Mutating a minibinder against a RES domain-containing protein

The target was a RES domain-containing protein from Bacteroidota: MKVYRISQTKYSNSLIAPGFAGRWNSEGEGMIYTGGSASLSCLEILAHKSGASLNSGKFSLAVIDIPDSVLISEIELKQLQKLNADWYQVLHYPITQKLGNQWISEMKSAVLKVPSAIVDQEYNYLLNPLHTKFSKIKIIDVVPFNFDNRLKLDF

The starting binder had 66 residues: QLTPAEIQRLQRLGIKYKKRLRRARRRGRSPEAVFSSSVASPDDDGLTEEELREGEQFYEDNVQYP

The two are predicted to dock like this:
């Protein structure tokens, strides 16, 4: 299957976890975040970057192949909602970070499919670069990515 | 384009920058205190200001957005 990551062009040819805390990982845990679609990956950047940051950077879209031989674990939306109905809020990052950190340490799979915090009927695919099957996951294309000017709004 | 080795070097600097930023924040200091020896630790007390600024830039470029 294909998954997508938008990043600054100078980093876009490599699958290297930055090591910074995110929704699904604590600081220092190696995790690579991808979107199930290019449009979802675009929305994720728009939700967090200012118009100024979008204008100052050069971005590329990495198309990443996850071979059928690579196991994908899943956390379902219903499981998250049972833990906390508002799991997607920044206040509740400790809930999702605990689940993501546990998945990394358990080494069950190289990929974890999780609900998107932006579009809960869509998915993020989290990659564990320390898993033995991670070497099978490859960038198959990298293309320039331009944010439409109508998306570069600061409210 | 950066090589994987160059990215990994910047990643290490970014992690050390974030550790200093967290120490400064715990001590009620401004973000600029990251460049002060008063928030250094043995793991990062040998970093130059240029290296700390490279780490800062890498963090700002690579904070993930799910």
């Amino acid at each position: 299957m294909k998954v997508y990551r938008i990043s600054q062009t100078k980093y876009s040819n490599s699958l290297i976890a930055p090591g910074f805390a995110g929704r699904w990982n604590s600081e220092g845990e190696g995790m690579i975040y991808t979107g199930g679609s290019a449009s979802l990956s675009c929305l994720e950047i728009l939700a967090h970057k200012s118009g100024a940051s979008l204008n100052s950077g050069k971005f590329s879209l990495a198309v990443i192949d996850i071979p059928d031989s690579v196991l994908i674990s899943e956390i379902e939306l219903k499981q998250l909602q049972k833990l906390n109905a508002d799991w997607y809020q920044v206040l509740h990052y400790p809930i999702t970070q605990k689940l993501g950190n546990q998945w990394i340490s358990e080494m069950k799979s190289a990929v974890l499919k999780v609900p998107s915090a932006i579009v809960d009927q869509e998915y993020n695919y989290l990659l564990n670069p320390l898993h033995t099957k991670f070497s099978k996951i490859k960038i198959i294309d990298v293309v320039p990515f331009n944010f439409d000017n109508r998306l570069k709004l600061d409210f | 384009q950066l090589t994987p080795a160059e990215i990994q070097r910047l990643q290490r600097l970014g992690i050390k920058y974030k550790k200093r930023l967290r120490r400064a924040r715990r001590r009620g200091r401004s973000p600029e205190a990251v460049f002060s020896s008063s928030v250094a630790s043995p793991d990062d007390d040998g970093l130059t200001e240029e290296e700390l600024r490279e780490g800062e830039q890498f963090y700002e470029d690579n904070v993930q957005y799910p």

The site included a largely hydrophobic patch of target Y11, I16, P18 and F20, along with a more polar region around target R5, Y33, E44 and H48. The binder's N-terminus and its first and third helices met the patch, while its C-terminal tail reached the polar region. All structures and changes in binding were computed, and none was confirmed by measurement. Mutations always refer to the binder, and each design was built on and compared with the incumbent, the best design so far.

I15R/Y65P changed a first-helix isoleucine that grazed target P18 and F20 and a tail tyrosine that lay against target H48. Afterward, the binder was predicted to hold the target far more loosely than the incumbent did. No reliable pose emerged to show whether one mutation or the combination was responsible.

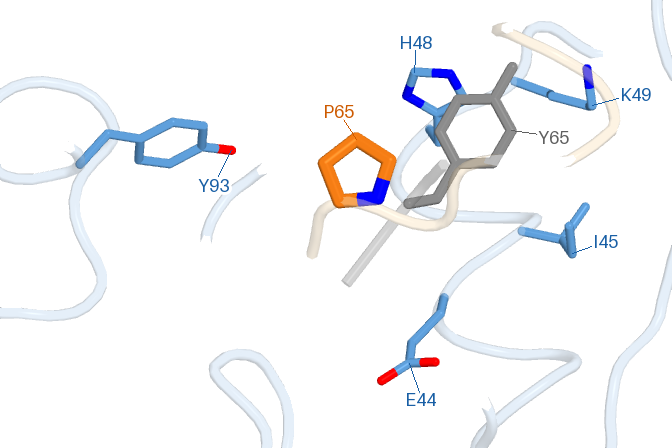
Y65P near target E44, H48 and K49, with the old side chain gray, the new one orange and target residues blue. In every panel, a dashed line is a polar contact in that particular model; the text follows the consensus of the predictions, so the two can differ.

Y59F/V63A altered a third-helix tyrosine resting on target F20 and a loop valine that brushed the same ring. The modelled interaction was essentially unaffected, and the incumbent stayed. Both contacts persisted, suggesting that neither the tyrosine hydroxyl nor the valine's bulk contributed much.

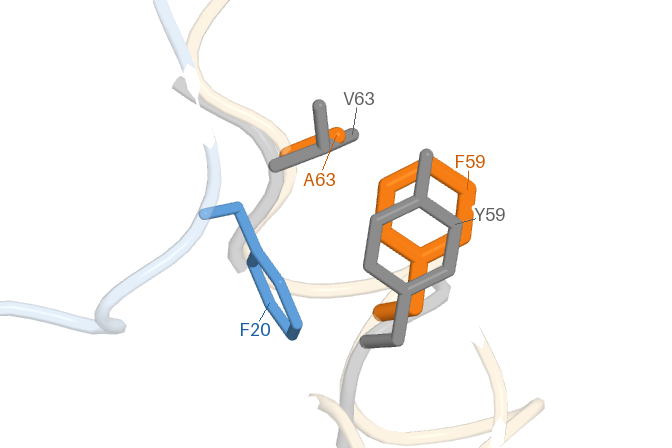
Y59F/V63A beside target F20.

I15R/K19R/Q64P replaced the lightly engaged I15, a lysine with no steady partner, and a tail glutamine that hydrogen-bonded to target R5 and the M31 backbone and touched P18 and Y33. Predicted affinity was maintained, and the mutations were not kept. P64 settled against target F20, A21, G22 and Y33, while binder L2 lost its backbone hydrogen bond to target K10. Gains and losses may have cancelled.

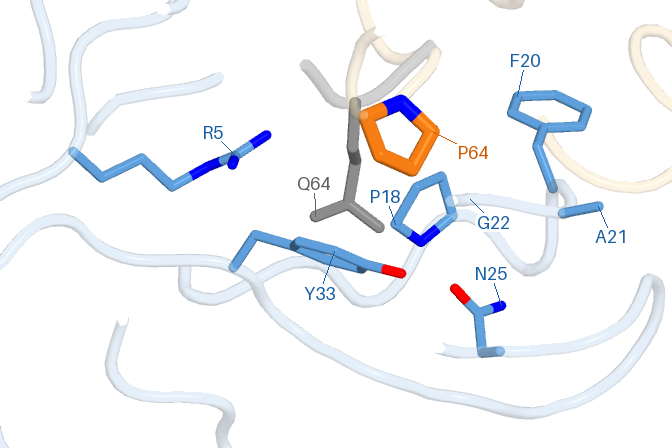
Q64P among target R5, F20, A21, G22 and Y33.

G14W/D61Y/Q64F put aromatic rings at G14, which skimmed target F20, at the hydrogen-bonding Q64, and at third-helix D61, which hydrogen-bonded to target Q8 and Y11 and formed a salt bridge with K10. The variant showed far poorer predicted binding and could not be placed with confidence. Lost polar bonds and crowding were both plausible causes.

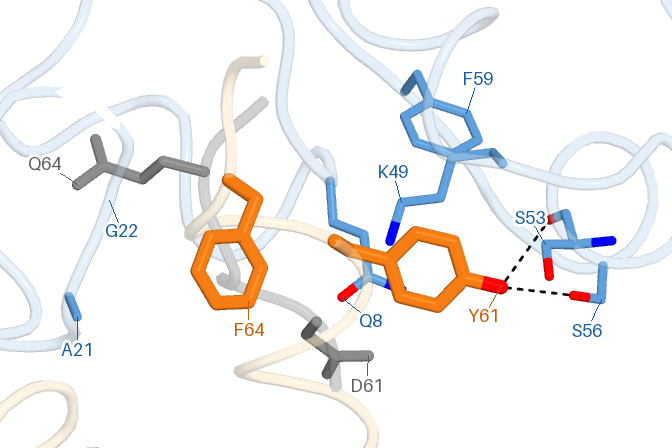
D61Y/Q64F with target Q8, A21, G22 and K49.

R22Y/Q64I/Y65Q changed a first-helix arginine at the fringe of target E27, plus the tail residues that met target R5, Y33 and H48. Once these mutations were made, the computed interaction was undermined. There was no dependable pose, so the cause remained open.

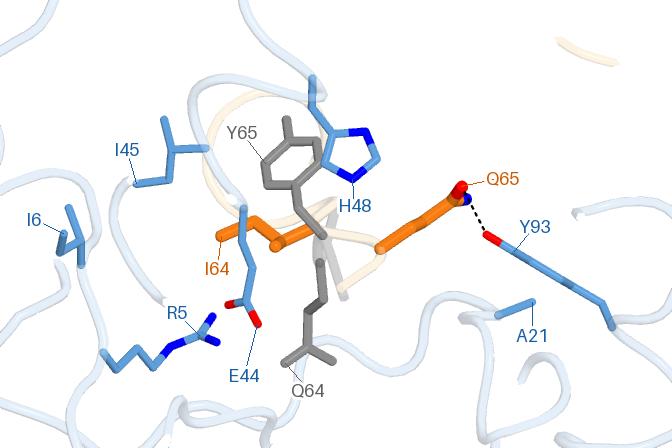
Q64I/Y65Q with target R5, E44 and H48.

G14K/F58M/N62I replaced the glycine near target F20 and two third-helix residues lying on target Y11 and P18, with F58 also reaching F20. The binder was then expected to grip far more loosely, and its placement was uncertain. Losing the phenylalanine ring may have hollowed out the hydrophobic contact, although the other mutations could also have contributed.

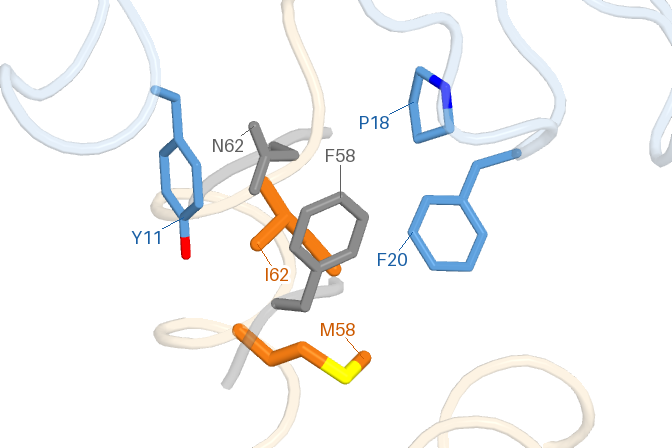
F58M/N62I against target Y11, P18 and F20.

I7E/Q8G altered the first helix, where I7 nestled against target Y11 and I16 and binder Q8 just reached target I16. The predicted interaction suffered badly, leaving no trustworthy pose. A carboxylate is costly to bury and glycine destabilizes helices, so either could have done the damage.

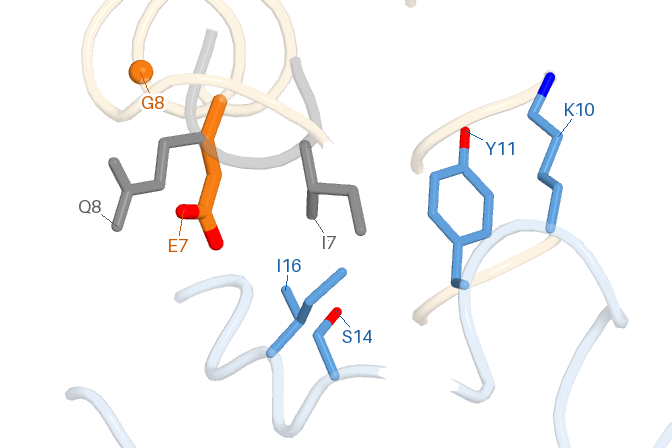
I7E/Q8G near target Y11 and I16.

I7Y/Q11L/G14Y changed that same isoleucine, the glycine near target F20, and a first-helix glutamine that touched target P18 and hydrogen-bonded to the A17 backbone. Computed affinity worsened sharply, with no convincing arrangement of the complex. This helix face may have lacked room for two added rings.

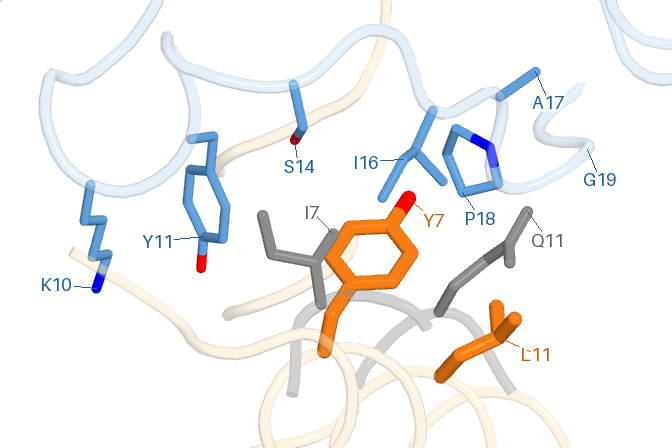
I7Y/Q11L beside target Y11, I16, A17 and P18.

Q11A/P66R shortened that glutamine and replaced the terminal proline, which leaned on target Y33 and made a backbone hydrogen bond to target R23. The variant showed better predicted binding and became the incumbent. A11 still touched target P18, and R66 kept the backbone bond. Binder I15 now packed against target G19 and F20, and binder N62 also reached F20. The smaller residue may have let the helix sit closer, but neither mutation was tested alone.

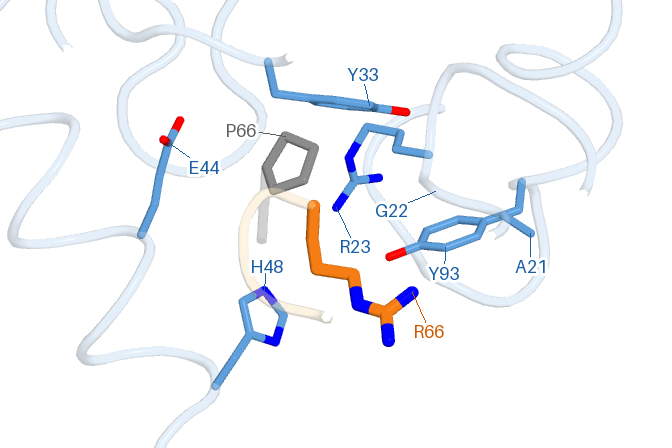
P66R near target R23, Y33, E44 and H48.

D45P/Q64D/Y65D changed two loop residues without steady contacts in the new incumbent, and Y65, which now lay on target Y33 and E44. With these in place, the modelled interaction was preserved, and the incumbent was retained. P45 stayed unengaged, D64 touched target H48, and D65 formed a salt bridge with target R5, perhaps offsetting the lost aromatic packing.

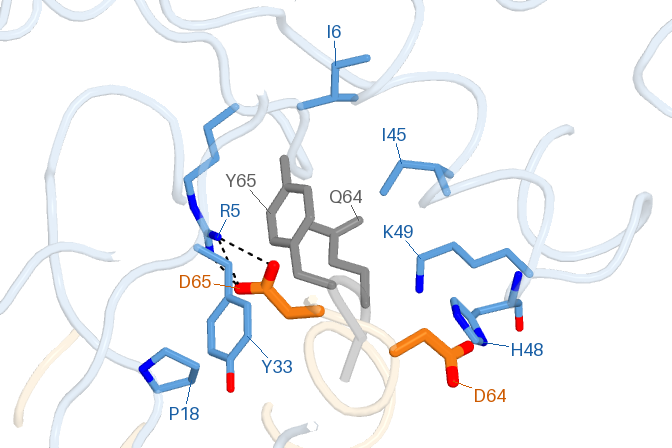
Q64D/Y65D with target R5, Y33 and H48.

K18Q/K19R replaced two first-helix lysines, K18 lying along target F20 and K19 lacking a steady partner. The resulting binder was predicted to hold on more loosely. Q18 hydrogen-bonded to the target A21 backbone and R19 paired with target E27, but the binder's N-terminal region lost its bonds to target K10 and N13. The new contacts may have come at the expense of that anchor.

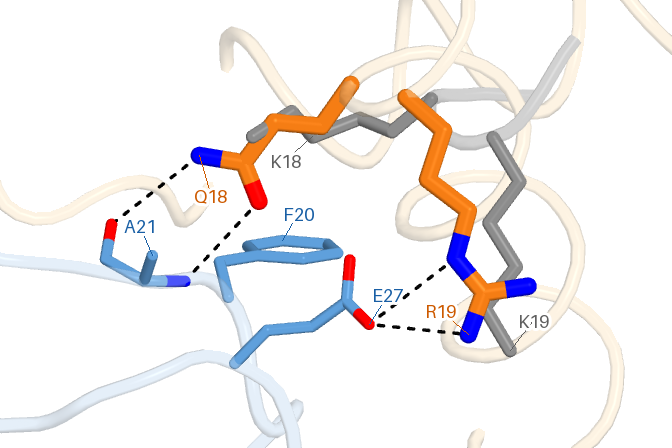
K18Q/K19R near target F20, A21 and E27.

A11I/Y65Q enlarged the alanine on target P18 and removed the ring on target Y33 and E44. The computed interaction suffered. I11 reached target I16 as well as P18, and Q65 moved to target H48, but binder I7 left target Y11 and the backbone bond to target K10 disappeared. The branched side chain may have propped the helix away, though the tail mutation could share the blame.

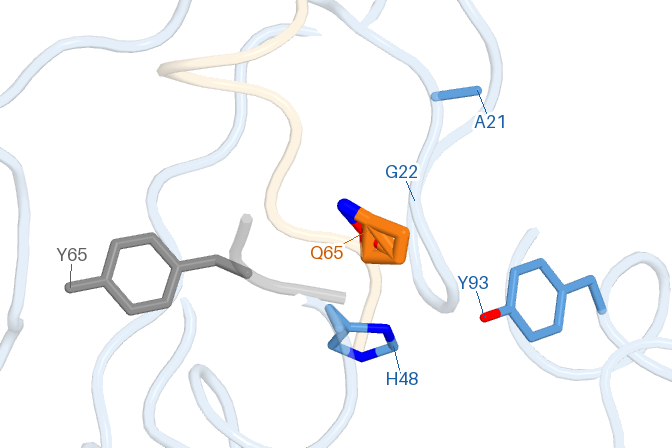
Y65Q near target H48 and Y93, with the old binder laid onto the new pose.

F58K/Q64Y/R66P changed the phenylalanine on target Y11, P18 and F20, the unengaged Q64, and the residue whose backbone bonded to target R23. Expected affinity worsened greatly, and no pose was credible. Putting a charge into the hydrophobic patch was a likely contributor.

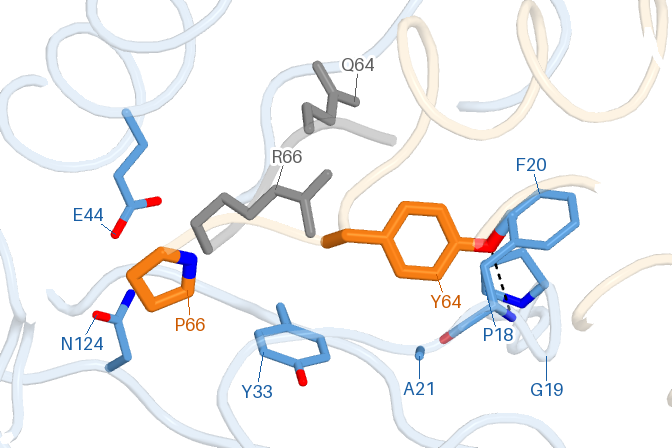
Q64Y/R66P with target P18, F20, Y33 and E44.

L2W/G14I/Y59K replaced the leucine that lay on target K10 and Y11 and shared a backbone bond with K10, together with G14 and Y59 beside target F20. The variant showed much poorer modelled binding, without a reliable pose. Every design that enlarged G14 had fared badly, hinting at limited space, although each carried other mutations.

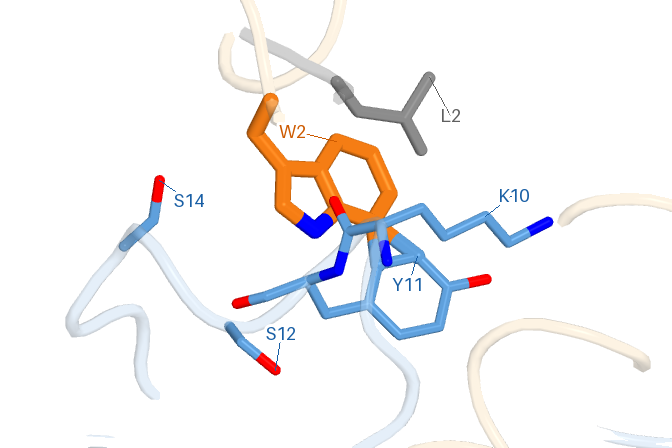
L2W beside target K10, Y11 and S14.

Q1A/I15K removed a glutamine that hydrogen-bonded to target N13 and the T9 backbone, and an isoleucine resting on target G19, F20 and E27. Once both were gone, the predicted interaction was weakened. A1 only grazed target N13 and S14, K15 only brushed target F20 and E27, and the backbone bond to target K10 was lost. Contacts gained elsewhere apparently did not repay these losses.

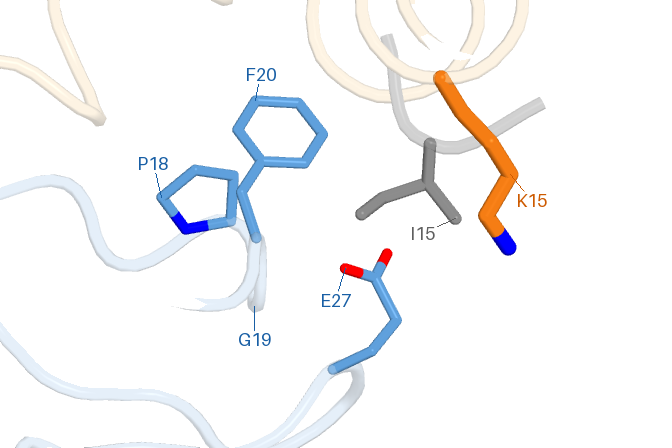
I15K near target G19, F20 and E27.

D61I/N62V changed the aspartate that bonded to target Q8, K10 and Y11 and the asparagine against target Y11, P18 and F20. Afterward, the binder's computed hold was far looser, and its position was unresolved. These beta-branched side chains cannot form hydrogen bonds and may have fitted the end of the helix poorly.

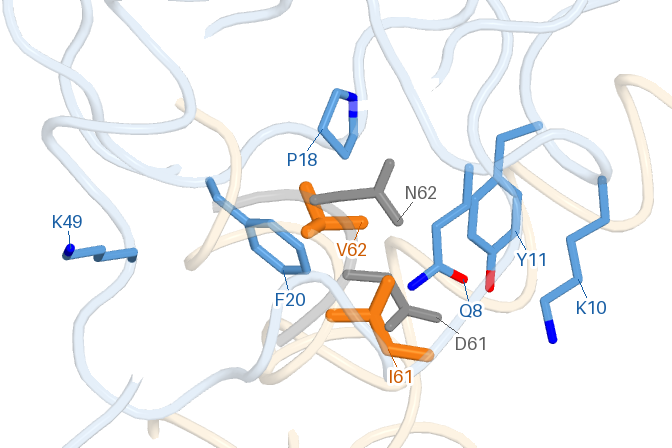
D61I/N62V with target Q8, K10, Y11 and P18.

L2A/K18Q/V63A changed the leucine on target K10 and Y11, the lysine on target F20, and a valine with no steady contact. The predicted interaction benefited, and this design became the incumbent. A2 kept the backbone bond to target K10 and still touched Y11, Q18 skimmed target E27, and A63 skimmed target F20 and H48. Binder Q1 gained contact with target K10 and binder P4 with target I16, while D61 lost its salt bridge. The N-terminus may have fitted more snugly, but these mixed changes did not clearly explain the gain.

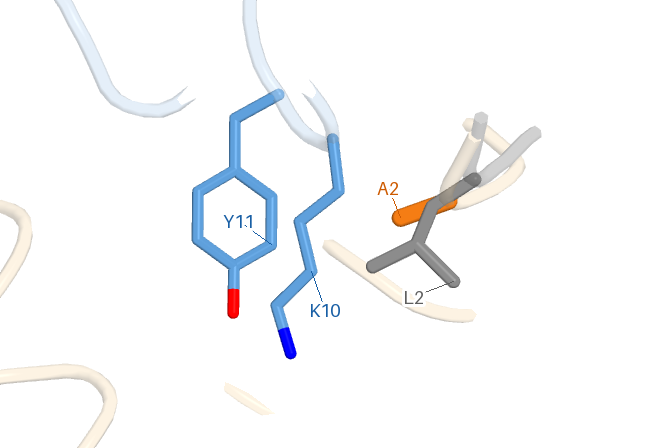
L2A beside target K10 and Y11.

Q64P/Y65P replaced the tail residues then touching target Y33 and H48, respectively. The variant showed better computed binding and took over as incumbent. P64 lay against target F20, A21, G22 and Y33, and P65 against target Y33 and E44. Prolines restrict the backbone and pack well on aromatic rings, so the pair probably held the tail in a suitable shape. Each had appeared earlier in a design that brought no gain, suggesting that their pairing or surroundings mattered.

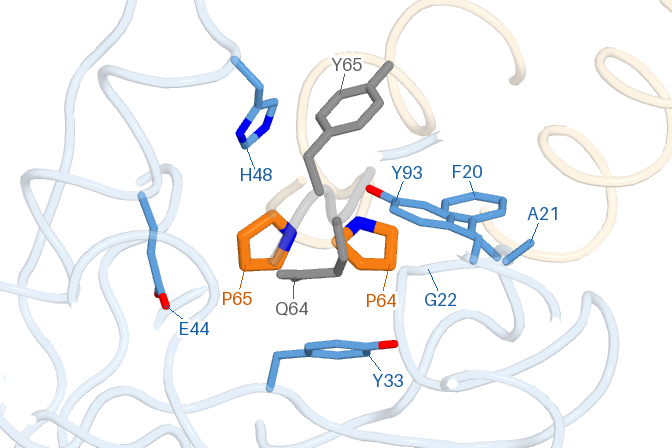
Q64P/Y65P against target F20, A21, G22, Y33 and E44.

Y59D/R66A replaced the tyrosine on target F20 and the arginine now resting on target H48. With these made, the modelled interaction was undermined. The pose shifted, with D59 hydrogen-bonding to the target G19 backbone and A66 forming a backbone bond with target E44, while the N-terminus lost its bonds to target T9, K10 and N13. The shift seemingly cost more than it gained.

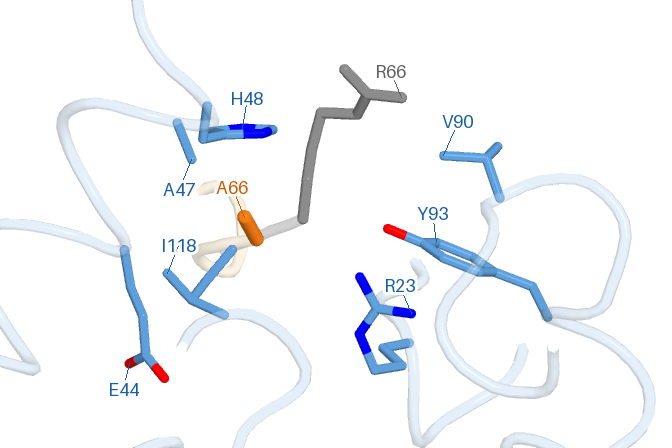
R66A near target E44, A47 and H48.

The best design overall carried L2A/Q11A/K18Q/V63A/Q64P/Y65P/P66R. It had a confidently modelled interface and was predicted to bind far better than the start.

Its sequence was: QATPAEIQRLARLGIKYQKRLRRARRRGRSPEAVFSSSVASPDDDGLTEEELREGEQFYEDNAPPR

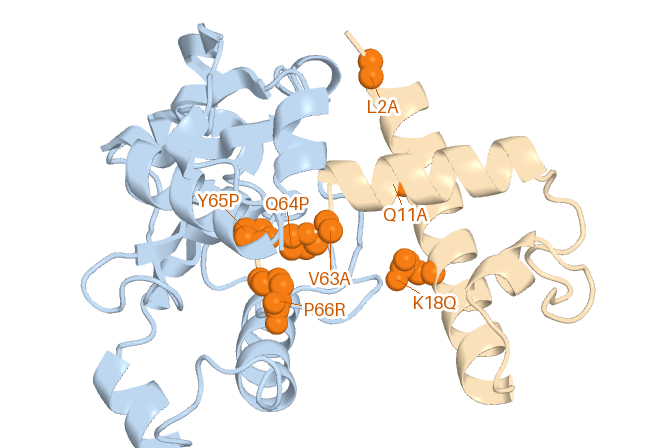
The whole final complex, with the target pale blue, the binder pale orange and side chains that differ from the start as orange spheres.

The predictions favored a binder that covered target Y11, I16, P18 and F20 with hydrophobic side chains: isoleucines at binder positions 7 and 15, phenylalanine at 58, and tyrosine or phenylalanine at 59. They favored small residues at 2, 11 and 14, and polar ones at 1 and 61 to hydrogen-bond with target N13 and Q8. In the tail, they favored paired prolines at 64 and 65 against target Y33. Because mutations came in groups, these preferences remained inferences.

The predictions argued against charges at binder positions 7, 58 and 59, bulk at 14, and hydrophobic replacements for D61. They also favored protecting the backbone bond between binder position 2 and target K10, since designs that traded it for new contacts elsewhere at best broke even.